Biochemist: The target is the DNA mismatch endonuclease Vsr from Rhizobiaceae, and the binder is a nanobody, each chain numbered sequentially from its first residue.
Target sequence: MPALKRTDVHSPSVRSFNMSRIRSVDTAPEMLIRRGLHARGRRFRLHTPNVPGRPDLLFPKHQAAFFVHGCFWHGHTCPLFRVPASRTEFWIRKIGANRLRDQRNSQELVAQGWRVLVIWECSTRGRAKRPVGEVLDLCESFLDGDTKRMEITGEWE
Starting nanobody: QVQLQESGGGLVQAGSSLRLACAATGSTSSILLIGWYRQAPGKQRGMVAIISGGGNTTYADSVKGRFTISRDNAKNTVYLQMNSLKPEDTATYYCHAVVVITTENLGGVYQYWGQGTQVTVSS

Predicted starting complex, target first:
């Protein structure tokens, strides 16, 4: 569900035609994390070749790799995850493959000495979101500690 | 491995209700999606309703407003409440589960099906 400003489709078909021009790195959860950490004085790299899984943010000084995951695309069992009624089998296979790839990438990164943080979309948007400052605090706590793997999720029952 | 056992099918008159149950046993903590498909004679098997681990539901257009999927996690059982049944709902109903296993040597996306339970709706 990559659309941005909220998205759904009616008028949706009109927005759909226009959305091909709207694709931008400043949408959504990834940009919120990047800008928030930059404002707090953290420095990171965005495009590092040869790092497994192509992390969204890389902190070589802290040996940390961050992934900002969309909850639909990566199959997170949270309030944002719903399988579409059309092409259901296709989406099941696609999302399952993505989860397997995510796990393999995480394992490979840890084996290479990286610490891995996953920030789930539901922590930054939707009914389960956390205050943005809290999400950034958790990111910084991970950076400044020595935990090898951590996930930040939204909060729901 | 996950085993699925359906129950609750039968013969009813149009306008009646039925409640199907699907009991899941085995490695149920890894279930990503669980739900119901149906197949009428001469038709392809089609999705009826799915519930995710987070509780979100998806329905085929033909059953929205009449069917409700729910689950009881303590019993590892998923229910399909079918109200206002129509003759075109006549089909074999199958429970279906999608499991994603991420352990190193057994990783994969696995799908499991029950044996099916017949629902027949007479006019």
């Amino acid at each position: 569900m990559p659309a941005l400003k909220r998205t759904d489709v009616h008028s949706p078909s009109v927005r759909s035609f226009n959305m091909s021009r709207i694709r931008s790195v400043d949408t959504a959860p990834e940009m919120l994390i990047r800008r928030g950490l930059h404002a707090r004085g953290r420095r990171f790299r965005l495009h590092t070749p040869n790092v497994p899984g192509r992390p969204d943010l890389l902190f070589p000084k802290h040996q940390a790799a961050f992934f900002v995951h969309g909850c639909f695309w990566h199959g997170h069992t949270c309030p944002l995850f719903r399988v579409p009624a059309s092409r259901t089998e296709f989406w099941i296979r696609k999302i399952g493959a993505n989860r397997l790839r995510d796990q393999r990438n995480s394992q490979e990164l840890v084996a290479q000495g990286w610490r891995v943080l996953v920030i789930w979309e539901c922590s930054t948007r939707g009914r389960a979101k956390r205050p943005v400052g809290e999400v950034l605090d958790l990111c910084e706590s991970f950076l400044d500690g020595d935990t090898k793997r951590m996930e930040i999720t939204g909060e729901w029952e | 491995q996950v085993q699925l056992q359906e129950s609750g099918g039968g013969l009813v008159q149009a306008g009646s209700s039925l409640r199907l149950a699907c009991a899941a046993t085995g490695s149920t903590s890894s279930i990503l999606l669980i739900g119901w498909y149906r197949q009428a004679p001469g038709k392809q098997r089609g999705m009826v309703a799915i519930i995710s681990g987070g509780g979100n539901t998806t329905y085929a257009d033909s059953v929205k407003g009449r069917f409700t999927i729910s689950r009881d996690n303590a019993k590892n059982t998923v229910y399909l409440q079918m109200n206002s049944l129509k003759p075109e709902d006549t089909a074999t109903y199958y429970c279906h589960a999608v499991v994603v296993i991420t352990t190193e040597n057994l990783g994969g996306v696995y799908q499991y099906w029950g044996q099916g339970t017949q629902v027949t709706v007479s006019s």
Every structure and every effect on binding here is computed, a judgement drawn from how well a structure prediction model rates the interface, not a measurement. The first step makes two edits, L32R in CDR1 and G54S in CDR2. Claim: the double variant is a better binder than the incumbent, which for now is the starting design. Agree or disagree?

Structural biologist: Disagree; it is predicted to bind far worse, so the incumbent stays. In the incumbent, L32 rests against the target's F81, while G54 only grazes the target's T77 and C78. With both edits in, the model finds no dependable placement for either residue. A likely reason is that arginine brings charge to a spot where leucine met an aromatic ring, but the two edits came together, so the blame can't be divided.

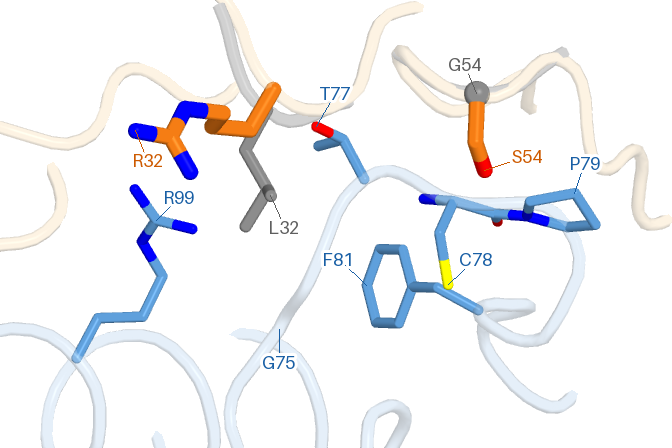
Close-up of L32R and G54S with the target's G75, T77, C78, P79, F81 and R99; the old side chains are gray, the new ones orange and the target's residues blue. Here and below, any dashes link polar atoms that lie close in one sampled model; the discussion ignores those that don't recur across predictions.

Biochemist: The next step pairs L32D with N56D, the second in CDR2. Identify the impact on the binding strength of this binder.

Structural biologist: Predicted binding strength decreases, and by a large margin; neither edit is kept. N56 matters in the incumbent: its side chain hydrogen-bonds to the backbone of the target's P79 and F81, and it also lies against F81 and R82. L32 again has its contact with F81. In the variant, neither aspartate can be placed with confidence. Losing the nonpolar side chain at 32 probably hurts, though this pair can't show how much N56D adds.

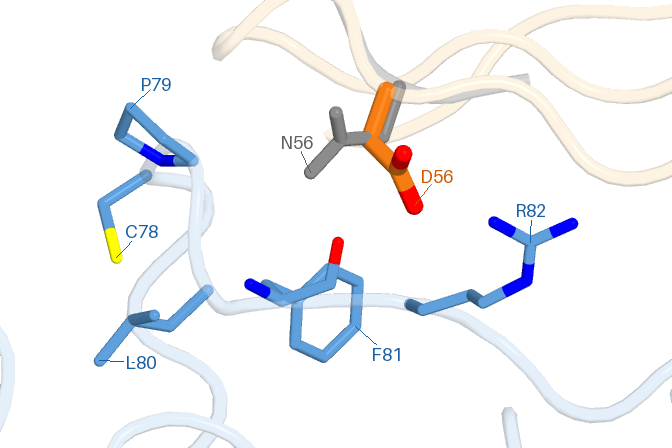
Close-up of N56D with the target's C78, P79, L80, F81 and R82.

Biochemist: Now a single edit in the long CDR3 loop, N105L, polar to nonpolar. How would you characterise its impact on the bound state?

Structural biologist: The bound state is predicted to be destabilised, plainly though not drastically, and N105 stays. The contacts don't explain why. Neither N105 nor L105 holds a steady contact with the target, and the one recorded change is elsewhere: L32 picks up a contact with the target's R99.

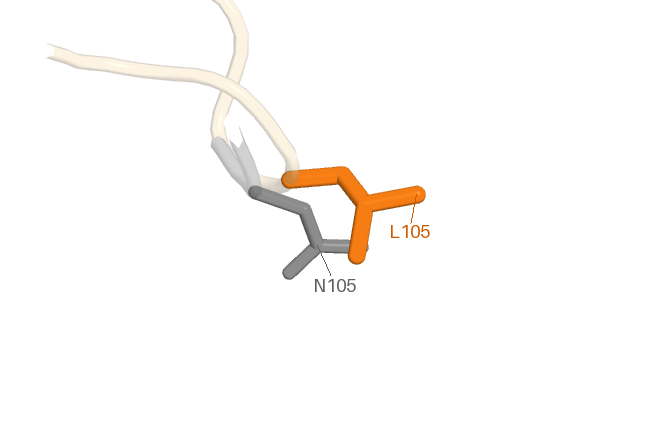
Close-up of N105L, where no target residue is close enough to be drawn.

Biochemist: Back to position 54 in CDR2, this time alone: G54A. I am working through a panel of designs and would really appreciate your view: does it make the binder stick better to the target?

Structural biologist: Yes, it is predicted to improve binding, so G54A is carried forward and the variant becomes the incumbent. G54 has no side chain and only skims the target's T77 and C78; A54 sits firmly against both. The inference is simple: one small methyl group is enough to fill the space beside those two residues.

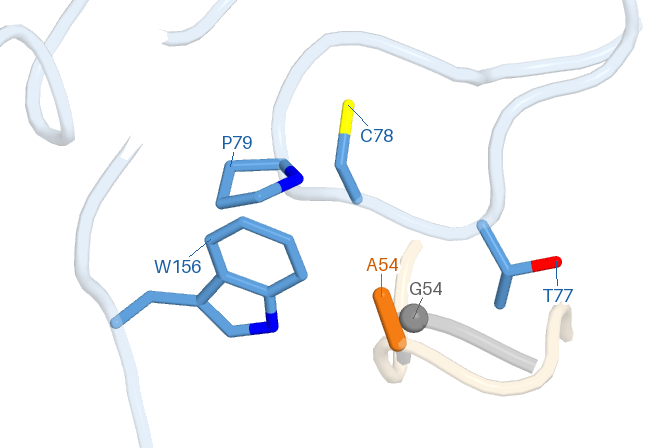
Close-up of G54A with the target's T77, C78, P79 and W156.

Biochemist: With A54 in place, the next edit is L32N in CDR1, which keeps roughly the same size but makes the side chain polar. Is the variant a stronger or weaker binder than the incumbent?

Structural biologist: Weaker, by a large predicted margin, so L32 stays. L32 has its contact with the target's F81, and the model has no trustworthy position for N32. Here the edit stands alone, so the loss belongs to position 32. Asparagine is probably too polar to replace leucine against an aromatic ring.

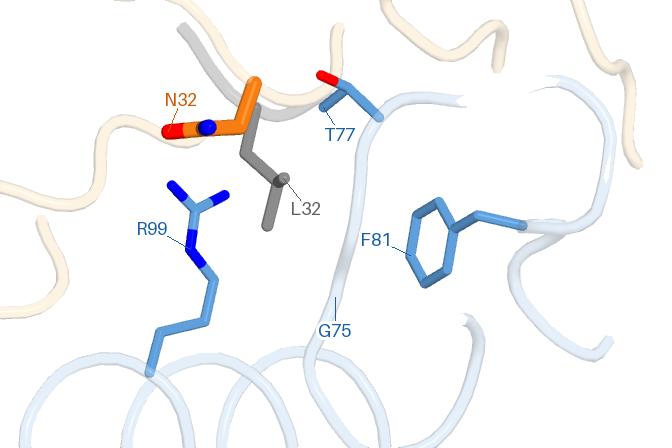
Close-up of L32N with the target's G75, T77, F81 and R99.

Biochemist: The next edit returns to the residue just carried forward: A54P, still small and nonpolar. What's its effect on binding to the target?

Structural biologist: Negative, and the predicted loss is large; A54 remains. The listed contacts give no warning, because P54 touches the target's T77 and C78 just as A54 does. What they leave out is the loop itself. Proline's rigid ring may not suit the shape CDR2 needs here, but that is an inference.

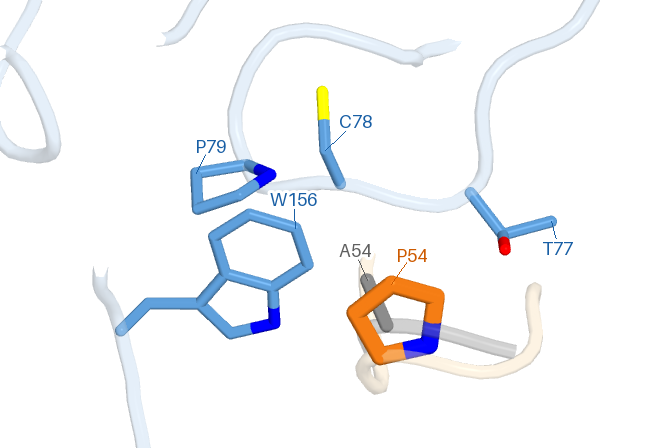
Close-up of A54P with the target's T77, C78, P79 and W156.

Biochemist: Two edits together now, T58R in CDR2 and G108F in CDR3, both adding a lot of bulk. Claim: the double variant is a better binder than the incumbent. Agree or disagree?

Structural biologist: Disagree; it is expected to bind far worse, and neither edit is kept. T58 does real work in the incumbent, with a side-chain hydrogen bond to the backbone of the target's V83 and a contact with A85. G108 merely brushes the target's L100. Neither R58 nor F108 gets a reliable placement. Sheer size may be the trouble at one site or both, but the pair can't say which.

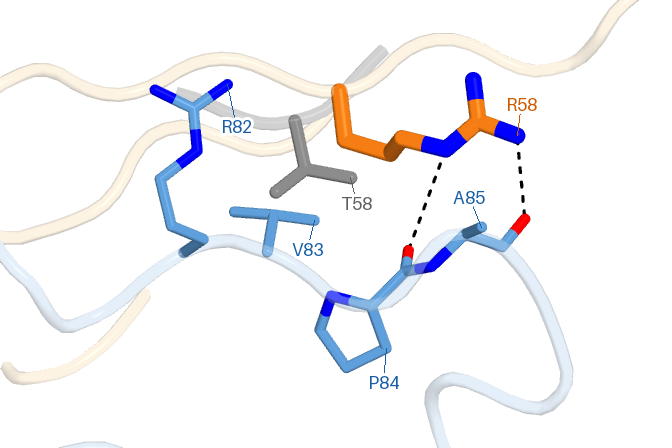
Close-up of T58R with the target's R82, V83, P84 and A85.

Biochemist: The next step joins T57Q in CDR2 with T102N in CDR3. Identify the impact on the binding strength of this binder.

Structural biologist: Predicted binding strength decreases, by a moderate amount, and both threonines stay. The visible change is at position 57. The backbone of T57 hydrogen-bonds to the target's R82, whereas Q57 has only a faint contact there. At 102, both threonine and asparagine lie against the target's Q103. The weakened link to R82 is a plausible cause, though T102N can't be cleared.

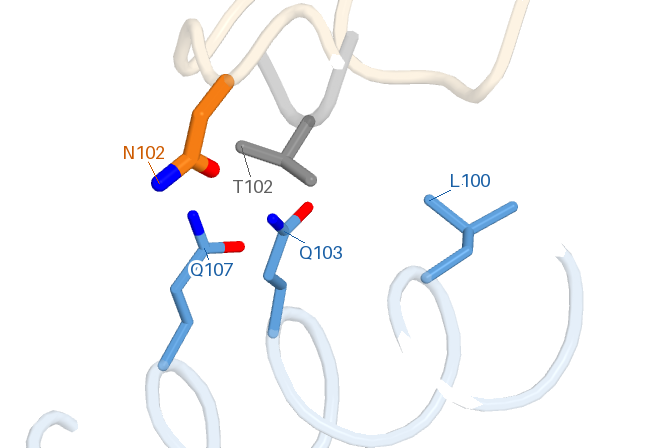
Close-up of T102N with the target's L100, Q103 and Q107.

Biochemist: Position 102 again, by itself: T102P. How would you characterise its impact on the bound state?

Structural biologist: The bound state is predicted to be stabilised, so T102P joins G54A in the new incumbent. The contacts give a mixed account. P102 loses the touch on the target's Q103, and the whole pose shifts. L32 gains the target's G75 and T77, and Y37 gains E89. In exchange, S52 and N56 lose their contacts with F81, and N56 loses a hydrogen bond to the backbone of C78. That trade doesn't by itself explain the gain.

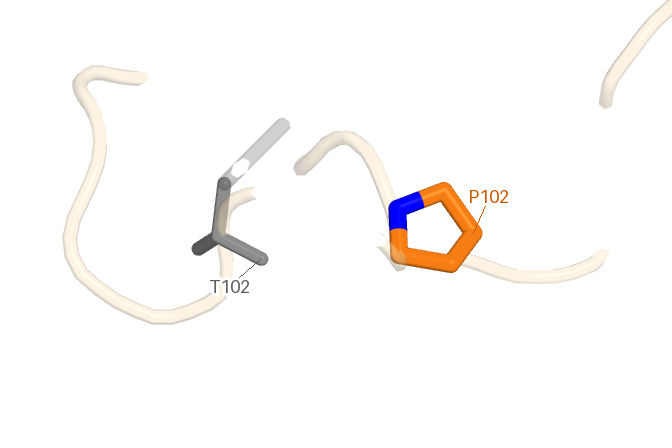
Close-up of T102P, where no target residue is close enough to be drawn.

Biochemist: On that new incumbent, the next edit is G108S in CDR3, a small polar side chain where there was none. Does it make the binder stick better to the target?

Structural biologist: No, the prediction is that it makes binding worse, and G108 stays. G108 lightly touches the target's G96, R99 and L100; S108 keeps faint contacts with G96 and L100 but not with R99. The serine seems to add polarity without earning any firm contact in return.

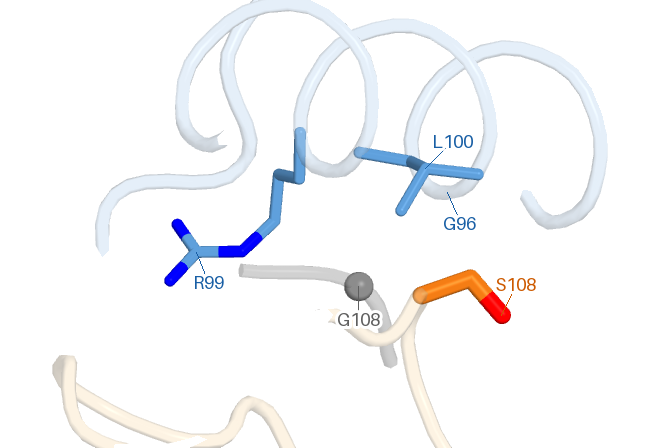
Close-up of G108S with the target's G96, R99 and L100.

Biochemist: Next is V100F, also in CDR3, trading a modest nonpolar side chain for a large aromatic one. Is the variant a stronger or weaker binder than the incumbent?

Structural biologist: Weaker, according to the prediction, so V100 is retained. The local contact survives, since both V100 and F100 lie against the target's R99. But the pose moves. L32 loses G75 and I50 loses V83, while S52 regains F81, N56 regains its bond to the backbone of C78, and the backbone of T103 bonds to Q107. Phenylalanine's extra size may force the shift, and the new contacts evidently don't make up for it.

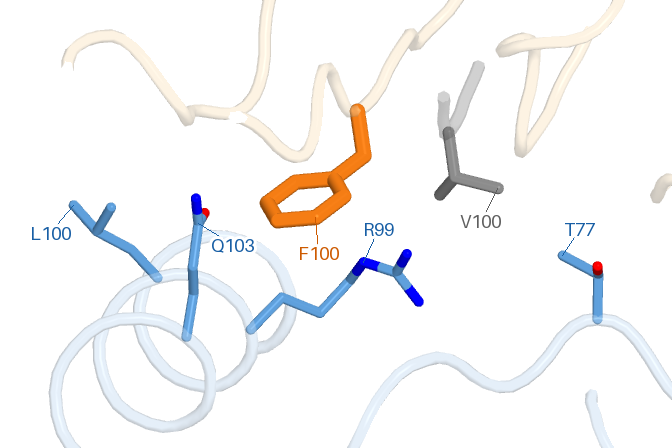
Close-up of V100F with the target's T77, R99, L100 and Q103.

Biochemist: L32N comes round again, now that L32 touches more of the target than it did before. What's its effect on binding to the target?

Structural biologist: Negative, and again the predicted drop is large, so leucine stays. This time the model does place the asparagine, and N32 even forms a hydrogen bond with the target's T77. It gives up L32's contacts with G75 and F81, however, and I50 loses V83. One polar bond apparently doesn't repay the lost nonpolar contact.

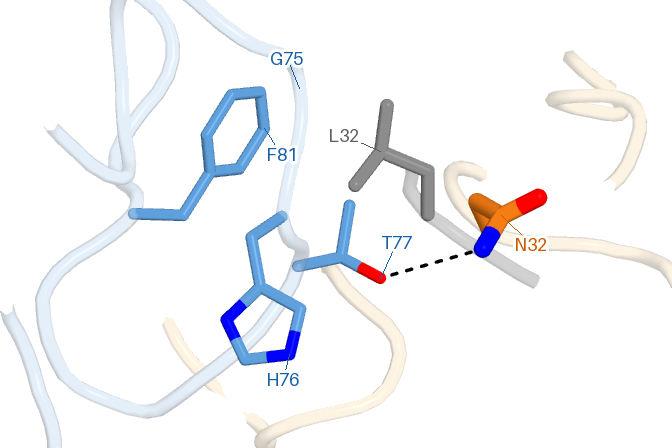
Close-up of L32N with the target's G75, H76, T77 and F81.

Biochemist: A gentler pair follows, L32I in CDR1 and V98I in CDR3, with every side chain still nonpolar. Claim: the double variant is a better binder than the incumbent. Agree or disagree?

Structural biologist: Disagree; it is predicted to bind far worse, and both original residues stay. L32 touches the target's G75, T77 and F81, and V98 sits against I92. Neither isoleucine can be placed with confidence. Polarity can't be the reason here, so side-chain shape may matter at one position or both, but the contacts don't settle it.

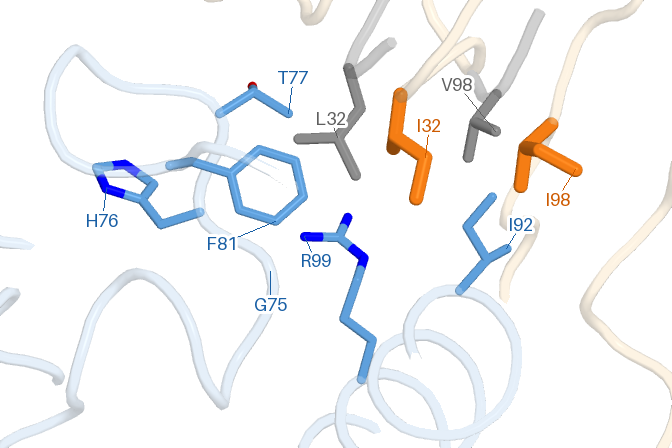
Close-up of L32I and V98I with the target's G75, H76, T77, F81, I92 and R99.

Biochemist: Next, two acidic residues at once: T57E in CDR2 and N105D in CDR3. Identify the impact on the binding strength of this binder.

Structural biologist: Predicted binding strength is essentially unaffected, so the incumbent is left as it was and neither edit is carried forward. E57 keeps the backbone hydrogen bond to the target's R82. N105 has only slight contact with the target's R99 and E151, while D105 makes a backbone hydrogen bond to Q103. That new bond brings no overall gain, and one edit could be masking the other.

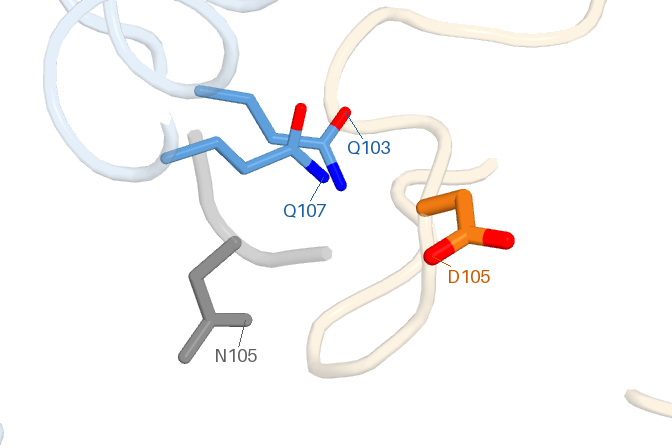
Close-up of N105D with the target's Q103 and Q107.

Biochemist: Position 57 on its own now: T57P. How would you characterise its impact on the bound state?

Structural biologist: The bound state is predicted to be strongly destabilised, and T57 stays. Yet the recorded contact is unchanged, with the backbone at 57 still hydrogen-bonded to the target's R82. The contacts therefore don't account for the loss. Proline's rigidity may disturb the surrounding loop, but nothing listed here demonstrates it.

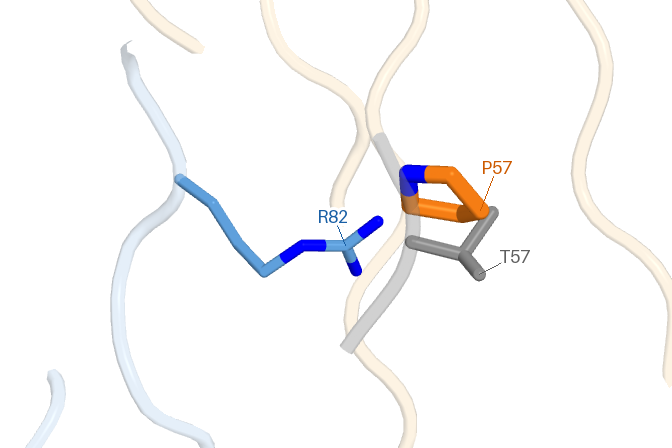
Close-up of T57P with the target's R82.

Biochemist: Two nonpolar, branched side chains come in together: T57I in CDR2 and G108I in CDR3. Does the pair make the binder stick better to the target?

Structural biologist: Yes, it is predicted to improve binding, and both edits enter the new incumbent beside G54A and T102P. I57 keeps the backbone hydrogen bond to the target's R82. I108 turns G108's light touches into firm contact with L100 and Q103. Nearby, T103 gains a hydrogen bond and contact with Q103, and N105 gains a hydrogen bond to S106. The added nonpolar surface at 108 is a reasonable explanation, but T57I may contribute too.

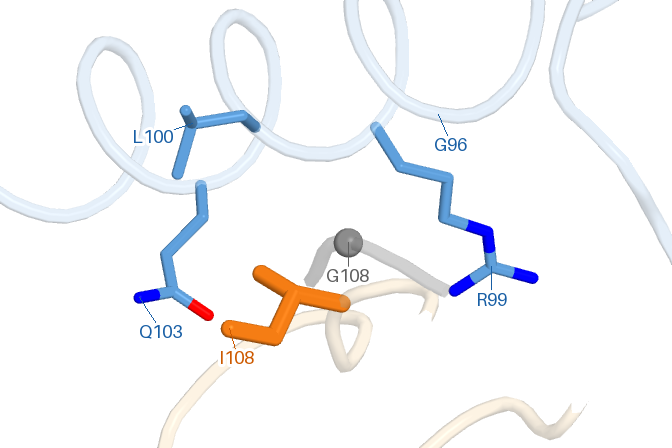
Close-up of G108I with the target's G96, R99, L100 and Q103.

Biochemist: On this incumbent, the edit is V98R in CDR3, a long, positively charged side chain for a small nonpolar one. Is the variant a stronger or weaker binder than the incumbent?

Structural biologist: Weaker, with a large predicted loss, so V98 stays. V98 rests against the target's I92, and the model can't place R98 dependably. Charge and length are probably both poor substitutes for a compact nonpolar side chain facing isoleucine.

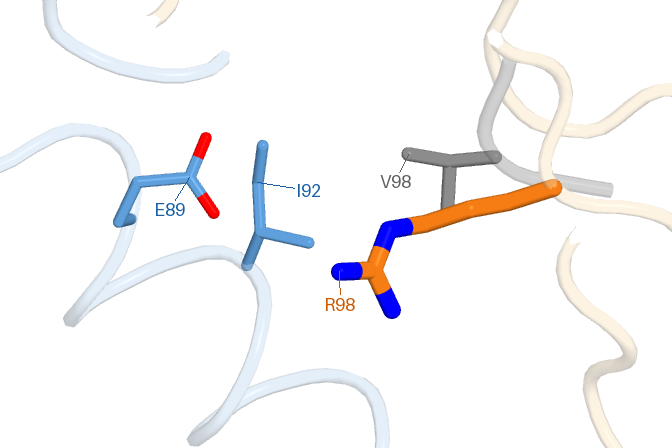
Close-up of V98R with the target's E89 and I92.

Biochemist: Which design stands at the end, and how does it compare with the start?

Structural biologist: The best is the incumbent carrying G54A, T57I, T102P and G108I, and it is predicted to bind far better than the starting design.
Final nanobody: QVQLQESGGGLVQAGSSLRLACAATGSTSSILLIGWYRQAPGKQRGMVAIISGAGNITYADSVKGRFTISRDNAKNTVYLQMNSLKPEDTATYYCHAVVVIPTENLGIVYQYWGQGTQVTVSS

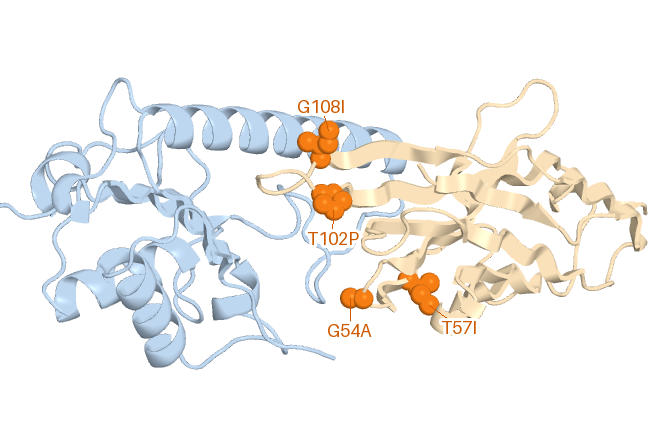
The whole final complex, with the target in pale blue, the binder in pale orange and the side chains that differ from the start as orange spheres.

Biochemist: So what does this target want from a binder?

Structural biologist: The predictions favor a nonpolar core. L32 reaches the target's G75, H76, T77 and F81; L33 meets F81, V83 and I92; and V98 covers I92. Keep leucine at 32: asparagine fails there twice on its own, and arginine, aspartate and isoleucine fail in pairs. At 98, keep valine and avoid charge. V100 suits the target's R99 better than phenylalanine does.

Around that core, CDR2 supplies polar anchors. N56 and T58 hydrogen-bond to the target's backbone at P79, F81 and V83, so their side chains are worth keeping, although they were only edited alongside other positions. Position 54 wants a small side chain, with alanine better than glycine and proline to be avoided. Position 57 bonds to R82 through its backbone. Isoleucine is in the best design and proline is harmful, but isoleucine was never tried alone.

In CDR3, proline at 102 helps for reasons the contacts leave open. Position 108 appears to want a nonpolar side chain of moderate size: serine alone is worse, isoleucine arrives with a gain shared with T57I, and phenylalanine fails only in company with T58R. At 105, asparagine is favored over leucine, and in the final model it contacts the target's Q103, S106 and R149. R45 also forms a salt bridge with the target's E89, and Y37 touches the same residue; neither was varied, so their importance remains a guess.